Researcher: The target is a heavy-metal resistance protein from Dyadobacter.

Target sequence: MKKYLFAVLAITFIYGCNSADERKNEHEGHAHHESDGPVSDETKKMLAIHDSIMPHMDKLMDYKKQIRLELEKTDSLIAIKSSEVLRARKEEAEKLHTELDRADKAMMDWMHEFKFDTLKSLDKSETEAYVADQKSKIENVKVLMNKSLLDASQFIGKIKK

Starting binder sequence: NEILDLLDRLKLMIEHTKQAGQGRKGYNQLMKLYGKFQKVVEEYEEHKDEMTEEEREEAEKTIEEIEEIYKEAKKKLEKQIEEEAKSN

The two are predicted to dock like this:
């Protein structure tokens, strides 16, 4: 089992000849269209939304870290000398961190909930209903992410003078 | 655990990229995700002594699963790119 990786290197030199590769039959390929078979236009639209927000996951994590650091800094300043400005900043940062956490959880929950295998087992009307529901949910995830990222960006810009 | 959470996220994203199967666009997304995965593996190797044995075992299992899903996704998307070129 663990040794098959070394065999892969040897196979790479060999399979330049196509005859052995044809006998593998992992996919017959021609009769089974990966791009067409299991994926409808509505499913593609839903997945395009998913693809548009995936890059945002990194930024979301980055902002969560920055807001956490700002909370630590603000707490240290409050311990020295509290003020209404510092308390308001702390309250805003806590709210933003909660918003970012909510968006993060919503995306993770959606990815755990959505099942490609469910699409394969449903009839046409059930598939349409499932996809419409999941598309609505991922659209809501996008709204939560965009709002939390915008609010965090504005807060961070405000405190970086 | 932050590393385990990042690995779980990447596994789901790479699996969804494989299943969506969107040719060149899917391939480009897969390469970006794999690059992020490699950085998380570097973080894991740097910090694994701070993790419990159970956490290390879970991380190692997830890393192996991601590598397998990545190989399958790459092969599928490359085949789609080749088939698109033939159709032209």
């Amino acid at each position: 089992m663990k040794k098959y990786l070394f065999a892969v290197l040897a196979i790479t030199f060999i399979y330049g000849c196509n005859s052995a590769d044809e006998r593998k039959n992992e996919h017959e390929g021609h009769a089974h269209h990966e791009s067409d078979g299991p994926v409808s236009d509505e499913t593609k639209k839903m997945l395009a939304i998913h693809d548009s927000i995936m890059p945002h996951m990194d930024k979301l994590m980055d902002y969560k870290k920055q807001i956490r650091l700002e909370l630590e800094k603000t707490d240290s300043l409050i311990a020295i000398k509290s003020s209404e400005v510092l308390r308001a900043r702390k309250e805003e940062a806590e709210k933003l961190h909660t918003e970012l956490d909510r968006a993060d959880k919503a995306m993770m929950d959606w990815m755990h909930e959505f099942k490609f295998d469910t699409l394969k087992s449903l009839d046409k009307s059930e598939t349409e209903a499932y996809v419409a529901d999941q598309k609505s949910k991922i659209e809501n995830v996008k709204v939560l992410m965009n709002k939390s990222l915008l609010d965090a960006s504005q807060f961070i810009g405000k405190i970086k003078k | 655990n932050e590393i385990l959470d990042l690995l779980d996220r990447l596994k789901l994203m790479i699996e969804h990229t494989k299943q969506a199967g969107q040719g060149r666009k899917g391939y480009n997304q897969l390469m970006k995700l794999y690059g992020k995965f490699q950085k998380v593996v570097e973080e894991y190797e740097e910090h694994k002594d701070e993790m419990t044995e159970e956490e290390r075992e879970e991380a190692e299992k997830t890393i192996e699963e991601i590598e397998e899903i990545y190989k399958e996704a790459k092969k599928k998307l490359e085949k789609q790119i080749e088939e698109e070129a033939k159709s032209n």

Modeller: Every structure and every effect on binding here is a computer prediction, not a measurement.

Researcher: The first candidate carries Gln19→Ser. In the starting binder, Gln19 sits on helix 1 and rests against the target's Phe116. What does a shorter side chain do?

Modeller: Computed binding stays about the same. The binder shifts, and its Ser19 forms a hydrogen bond to the backbone of target Phe116. That polar contact may make up for the lost packing. The starting design remains the parent, the one we build on and compare against.

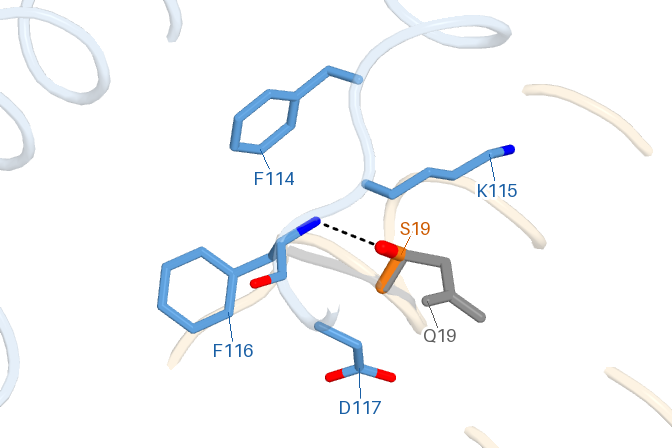
Gln19→Ser is shown with the old side chain in gray, the new one in orange, and target Phe114, Lys115, Phe116 and Asp117 in blue. Throughout, dashed lines are the polar contacts of just the one model drawn; the text counts only contacts that most of the models share.

Researcher: What about Arg9→Ala with Gln29→Met? Binder Arg9, on helix 1, lies against target Met61 and Met108 and forms a salt bridge with target Asp104. Binder Gln29, on helix 2, only grazes target Met54.

Modeller: Computed binding goes down sharply, and the binder can no longer be placed reliably on the target. Alanine is too short to cover the methionines and cannot pair with an aspartate, which is a plausible cause, but this candidate alone cannot separate the substitutions. Neither is kept.

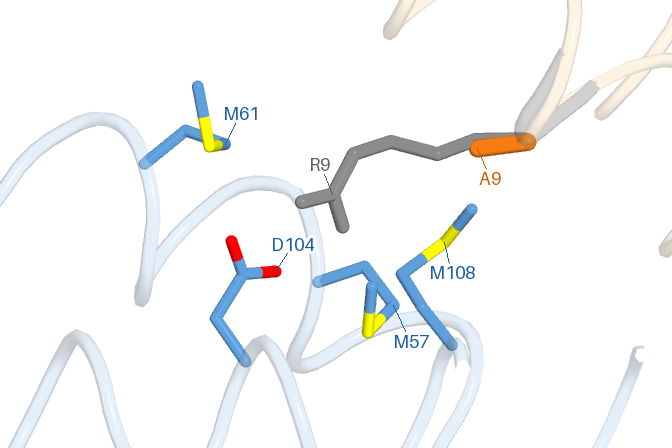
Arg9→Ala is shown with target Met57, Met61, Asp104 and Met108.

Researcher: Next come Met13→Tyr and Gln19→Met, both on helix 1. Binder Met13 nestles among target Met54, Met57 and Met111, while the glutamine touches target Phe116.

Modeller: There is little change in computed binding, so the parent stays. In a shifted pose, the tyrosine keeps target Met54 and Met111 but loses Met57, and the new methionine still meets target Phe116. Both replacements offer nonpolar surface, which may be enough to stand in for the old packing.

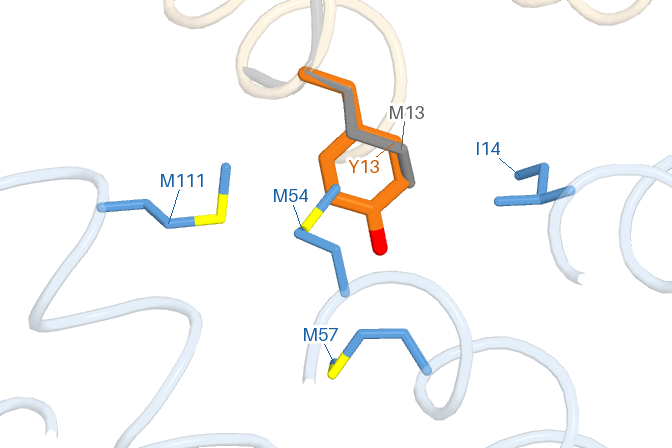
Met13→Tyr appears beside target Met54, Met57 and Met111.

Researcher: Binder Leu12, also on helix 1, contacts target Met111 and His112. How does Leu12→Tyr fare?

Modeller: Computed binding holds roughly level, and the leucine is retained. The tyrosine touches the same residues, while a shift in pose brings binder Arg9 near the target's Lys64, another positive charge. The larger ring seems to fit without finding any new partner.

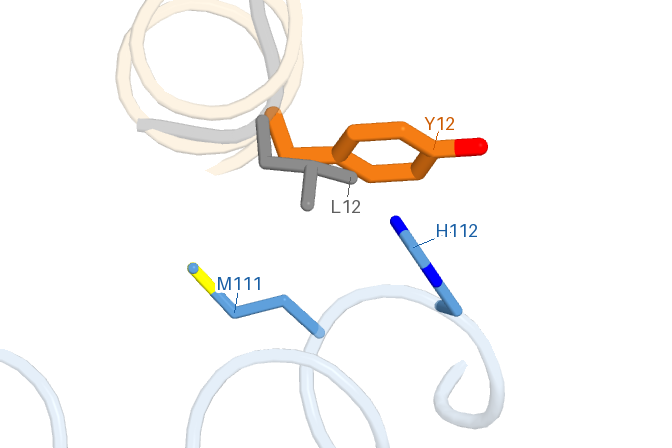
Leu12→Tyr is drawn with target Met111 and His112.

Researcher: And His16→Leu? That helix 1 histidine sits against target His50, Trp110, Met111 and Phe116.

Modeller: It leaves computed binding about where it was, and is not adopted. The leucine contacts target His50 and Phe114. As the binder shifts, its Leu6 reaches target Met61 and its Arg9 again approaches target Lys64. A nonpolar side chain plausibly suits this aromatic patch, with gains and losses cancelling.

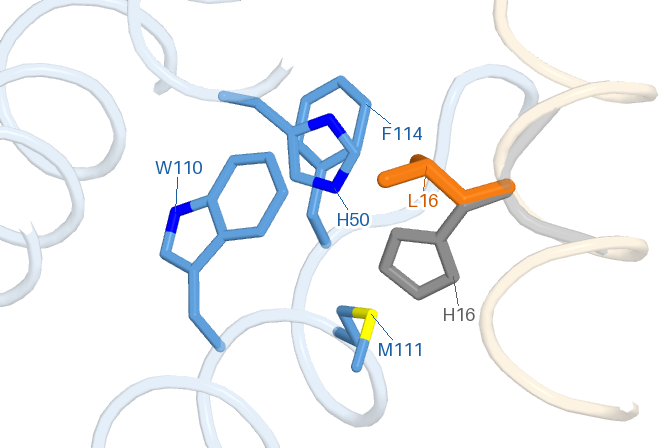
His16→Leu is shown among target His50, Trp110, Met111 and Phe114.

Researcher: Take Arg9→Leu alone, replacing the arginine that touches target Met61 and Met108 and pairs with Asp104.

Modeller: Computed binding goes down, with no dependable pose to inspect, so the arginine stays. Leucine ought to suit methionines, but it offers nothing to a carboxylate. I infer that the polar link to target Asp104 matters.

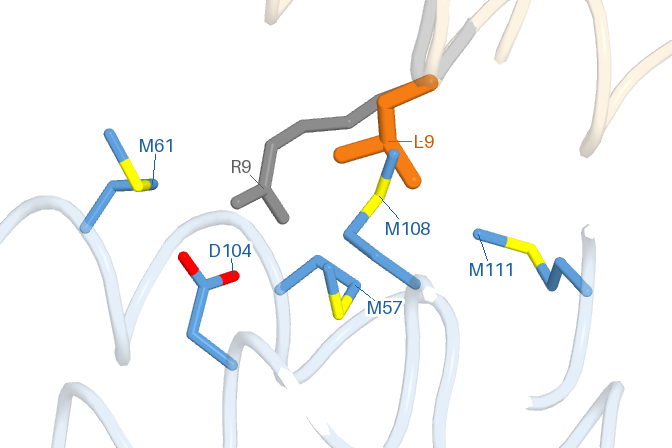
Arg9→Leu appears with target Met57, Met61, Asp104, Met108 and Met111.

Researcher: On helix 3 there is Lys71→Thr with Lys76→Gln. Binder Lys71 has no lasting contact with the target, and binder Lys76 forms a salt bridge with target Glu34.

Modeller: Computed binding is essentially unchanged, although the binder takes a different pose. Neither new residue holds a contact, which suggests that the salt bridge is dispensable, as exposed ones often are. The parent is unchanged too.

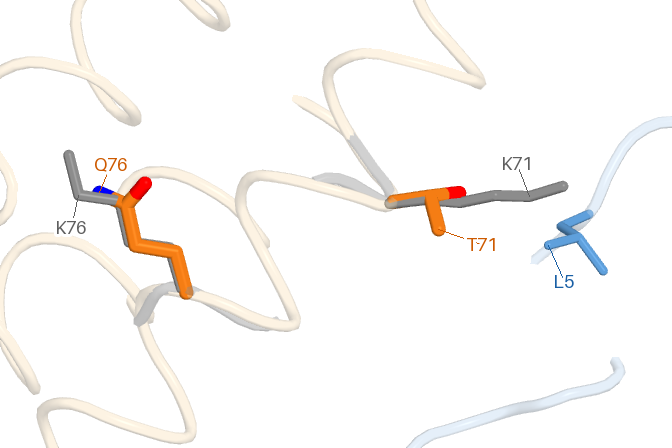
Lys71→Thr and Lys76→Gln are shown with target Leu5.

Researcher: What does Gln80→Leu do? This helix 3 glutamine has no consistent partner on the target.

Modeller: It makes no real difference to computed binding and is set aside. The pose shifts, but the leucine finds no partner either. Extra hydrophobic surface presumably helps only where the target can bury it.

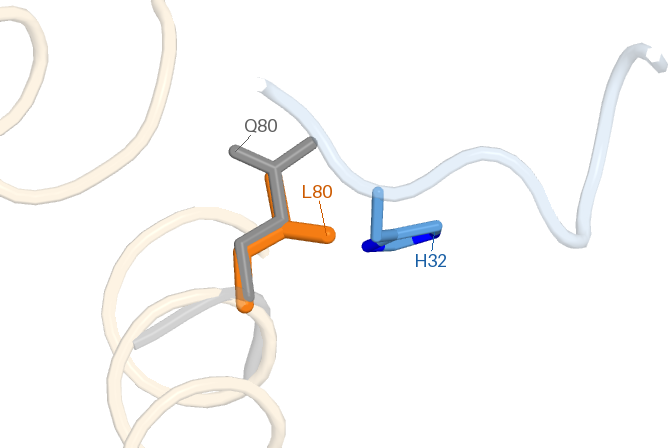
Gln80→Leu is drawn with target His32.

Researcher: Back on helix 1, Arg9→Gly replaces the side chain that meets target Met61, Asp104 and Met108. What follows?

Modeller: Computed binding goes down steeply, no trustworthy pose emerges, and the candidate is dropped. Glycine supplies neither packing nor a polar side chain, and it tends to loosen helices. That could explain why it costs more than leucine, and it fits the large loss in the alanine candidate.

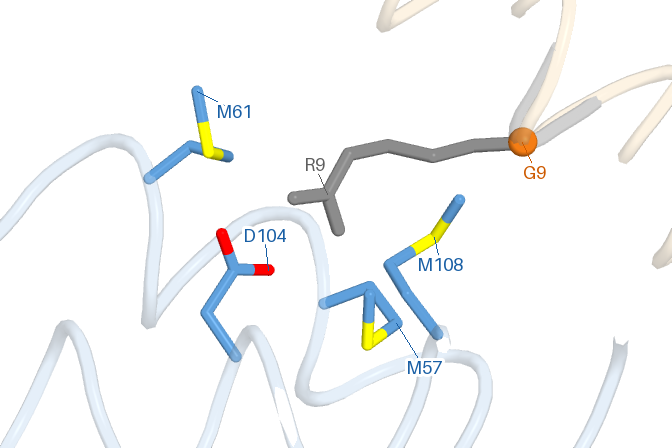
Arg9→Gly is shown beside target Met57, Met61, Asp104 and Met108.

Researcher: Consider Leu12→His with Gln19→Ile. In the parent, the leucine leans on target Met111 and His112, and the glutamine on target Phe116.

Modeller: This pair sends computed binding down and is not kept. The binder's placement is uncertain, so contacts cannot explain the loss. Histidine may be too polar beside the methionine, or the branched isoleucine may sit poorly in the helix, but neither substitution is tested alone.

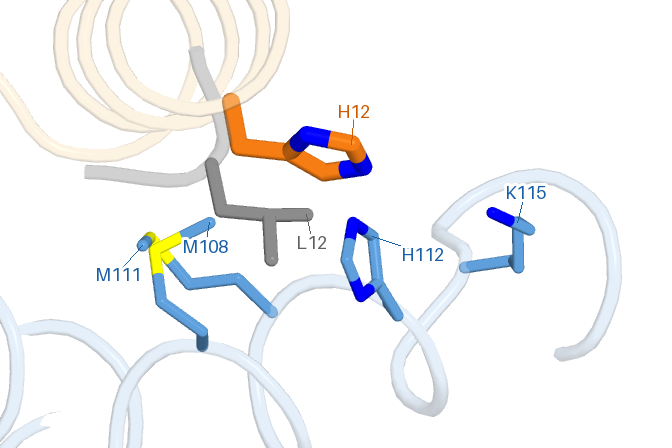
Leu12→His appears with target Met108, Met111, His112 and Lys115.

Researcher: How about Arg9→His with His47→Leu? The arginine has its contacts with target Met61, Asp104 and Met108, while binder His47, on helix 2, makes no stable contact.

Modeller: Computed binding goes up, and this candidate becomes the parent. Binder His9 lies against target Met61, Asp104 and Met108 and hydrogen-bonds to the aspartate, while binder Leu47 has no regular partner. The pose shifts, giving binder Glu2 a salt bridge to target Arg68 and breaking one between binder Lys36 and target Asp58.

Like arginine, and unlike alanine, glycine or leucine, histidine combines packing with a polar bond. That makes it the likelier contributor, though an effect of binder Leu47 cannot be excluded.

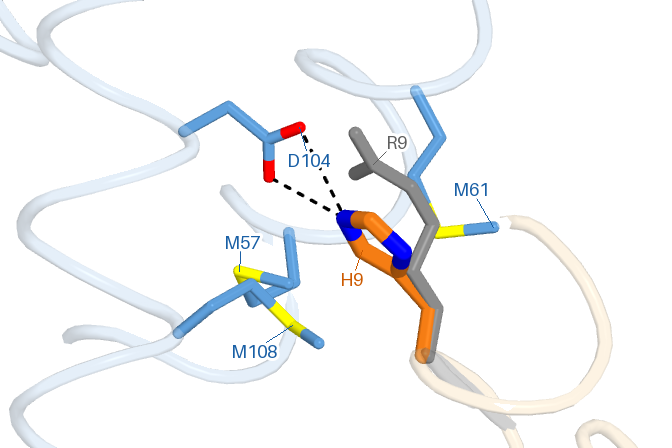
Arg9→His is drawn among target Met57, Met61, Asp104 and Met108.

Researcher: On that parent come Asp8→Glu and Lys25→Asp. Binder Asp8, on helix 1, just brushes target Met108, and binder Lys25, on helix 2, forms a salt bridge with target Asp51.

Modeller: With these, computed binding goes up, and both pass into the new parent. Binder Glu8 still only brushes the methionine, and binder Asp25 has no persistent contact. In the shifted pose, binder Glu2 rests against target Lys65 and forms a salt bridge with it. Binder Gln19 gains a hydrogen bond to the backbone of target Phe114, while binder His16 loses one to the backbone of target Met111.

The substituted residues' own contacts don't explain the gain. It may come from the repositioning, and neither substitution can take the credit alone.

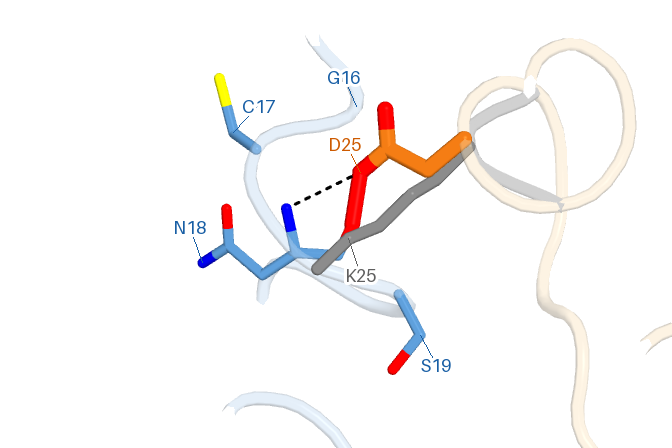
Lys25→Asp is shown with target Gly16, Cys17, Asn18 and Ser19.

Researcher: Binder Asp5, early in helix 1, makes only glancing contact with target Met61. What happens with Asp5→Val?

Modeller: Computed binding goes down a long way, leaving no reliable pose, and the aspartate stays. So light a contact doesn't account for that. Valine is a poor helix former and removes a negative charge near the target's Lys64 and Lys65, so either effect might contribute.

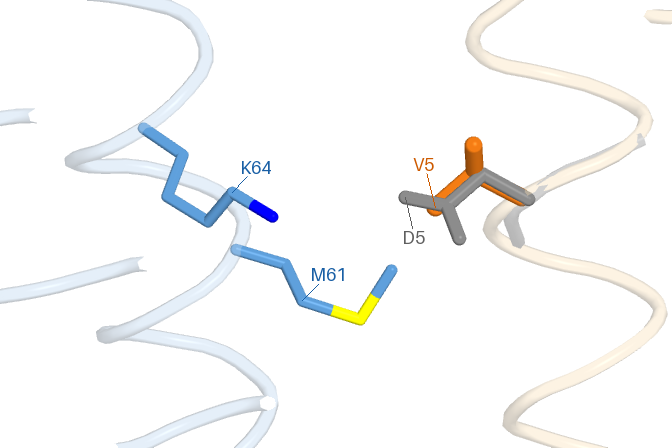
Asp5→Val appears beside target Met61 and Lys64.

Researcher: What about Gln29→Met by itself? In the current parent, this helix 2 glutamine rests on target Met54.

Modeller: Computed binding goes up, and the substitution joins the parent. With a shift in pose, binder Met29 spreads across target Asp51, Met54 and Pro55. A flexible nonpolar chain probably suits the methionine and proline better than an amide does. This also points to Arg9→Ala as the trouble in the earlier pairing, although the parent there is different.

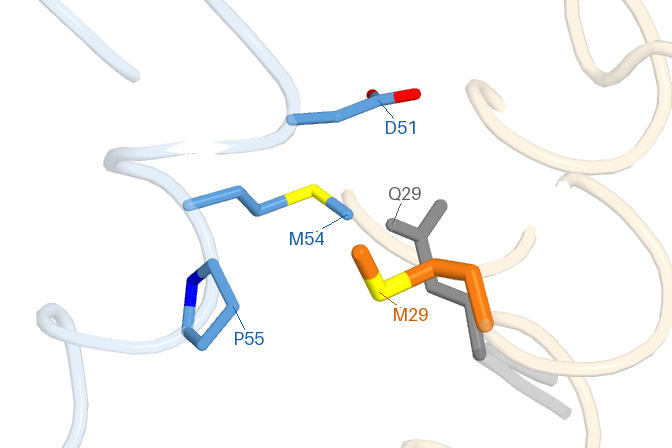
Gln29→Met is drawn with target Asp51, Met54 and Pro55.

Researcher: Binder Leu12 now contacts target Met108, Met111 and His112. How does Leu12→Met compare?

Modeller: Computed binding is much the same, so the parent keeps leucine. The pose shifts, but the methionine has the same partners. Together with the tyrosine result, this suggests that the site accepts several bulky, largely nonpolar shapes.

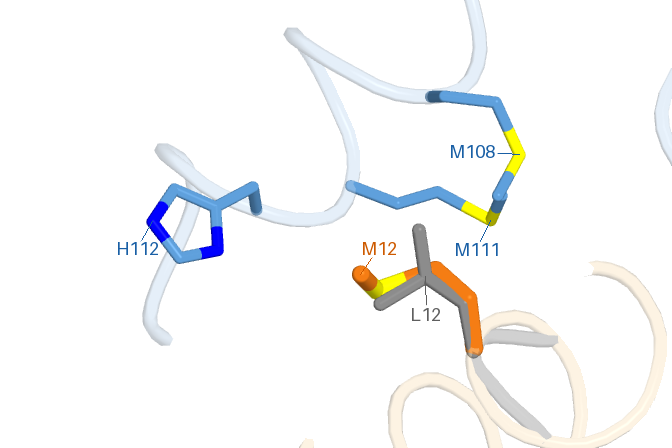
Leu12→Met is shown against target Met108, Met111 and His112.

Researcher: Suppose Leu12→Met comes with Gln22→Tyr. The leucine has those same contacts, and binder Gln22, in the loop after helix 1, lies against target Phe116.

Modeller: Computed binding goes down markedly, and the pair is discarded. The pose shifts and binder Met12 keeps the leucine's partners, but binder Tyr22 has no steady hold on the target. Since Leu12→Met alone is neutral, the loss points to Gln22→Tyr, at least in this combination. The rigid ring may not fit where glutamine meets target Phe116.

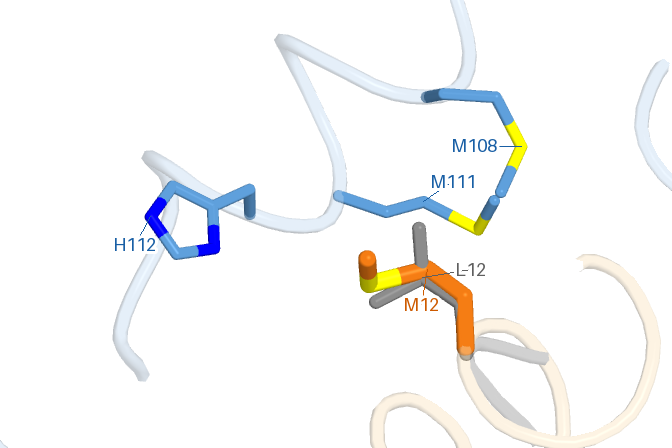
Leu12→Met, from the paired candidate, appears with target Met108, Met111 and His112.

Researcher: What of Met13→Asn with His16→Met? Binder Met13 contacts target Met54, Met57 and Met111. Binder His16 now hydrogen-bonds to target His50 and sits against it, as well as target Trp110 and Met111.

Modeller: Computed binding goes down by a wide margin, so the parent stands. Binder Asn13 hydrogen-bonds to target His50 but keeps only Met54 among the target methionines, while binder Met16 touches target Trp110 and Phe114. As the pose shifts, binder Glu8 settles on target Met108, and binder His9 gains packing with target Met57 but loses it with Asp104. Binder Gln19 loses its bond to the backbone of target Phe114, and binder Met29 leaves target Pro55.

A small polar residue probably suits the methionine cluster poorly, whereas the earlier tyrosine offers it nonpolar bulk. Still, the effects of these substitutions cannot be separated.

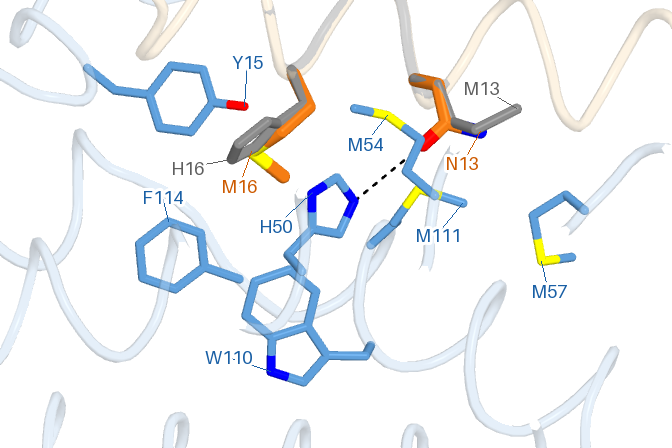
His16→Met and Met13→Asn are shown with target His50, Met54, Met57, Trp110, Met111 and Phe114.

Researcher: Which design comes out best overall?

Modeller: The one carrying Asp8→Glu, Arg9→His, Lys25→Asp, Gln29→Met and His47→Leu. Its computed binding is far above that of the starting design, and its interface is predicted with confidence.

Final binder sequence: NEILDLLEHLKLMIEHTKQAGQGRDGYNMLMKLYGKFQKVVEEYEELKDEMTEEEREEAEKTIEEIEEIYKEAKKKLEKQIEEEAKSN

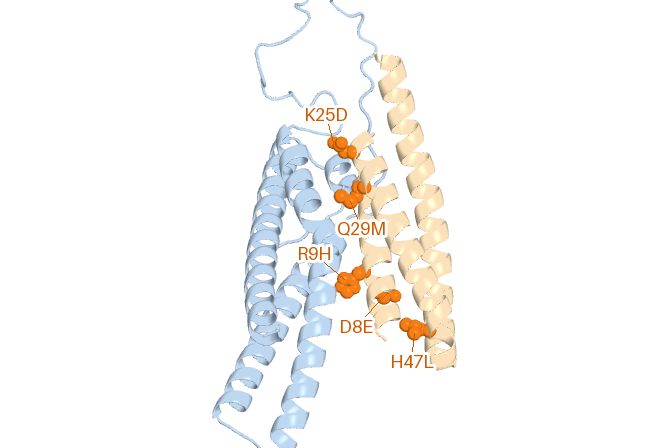
The whole final complex is shown with the target in pale blue, the binder in pale orange, and the side chains that differ from the start as orange spheres.

Researcher: So what does this target want from a binder?

Modeller: The predictions favor a helix laid along its methionine-rich face, with binder positions 9, 12, 13 and 16 at the centre. Position 9 does best with a side chain that both covers target Met61 and Met108 and bonds to Asp104, as histidine and arginine do. Positions 12 and 13 suit bulky, largely nonpolar residues such as leucine and methionine. At position 16, histidine fits against target His50 and Trp110, though leucine is tolerated in the starting design. On helix 2, methionine at position 29 is favored over glutamine for covering target Met54 and Pro55.

Around that core, the best design sets binder Gln19, Ala20 and Gln22 against the target loop bearing Phe114 and Phe116, and binder Leu6 against target Met61. Salt bridges join binder Glu2 to target Lys65 and, once again, binder Lys36 to target Asp58.

The predictions argue against small or purely nonpolar residues at binder position 9, valine at 5 and tyrosine at 22, and against pairing His12 with Ile19 or Asn13 with Met16 in the binder. The substitutions tried on helix 3 bring no computed gain.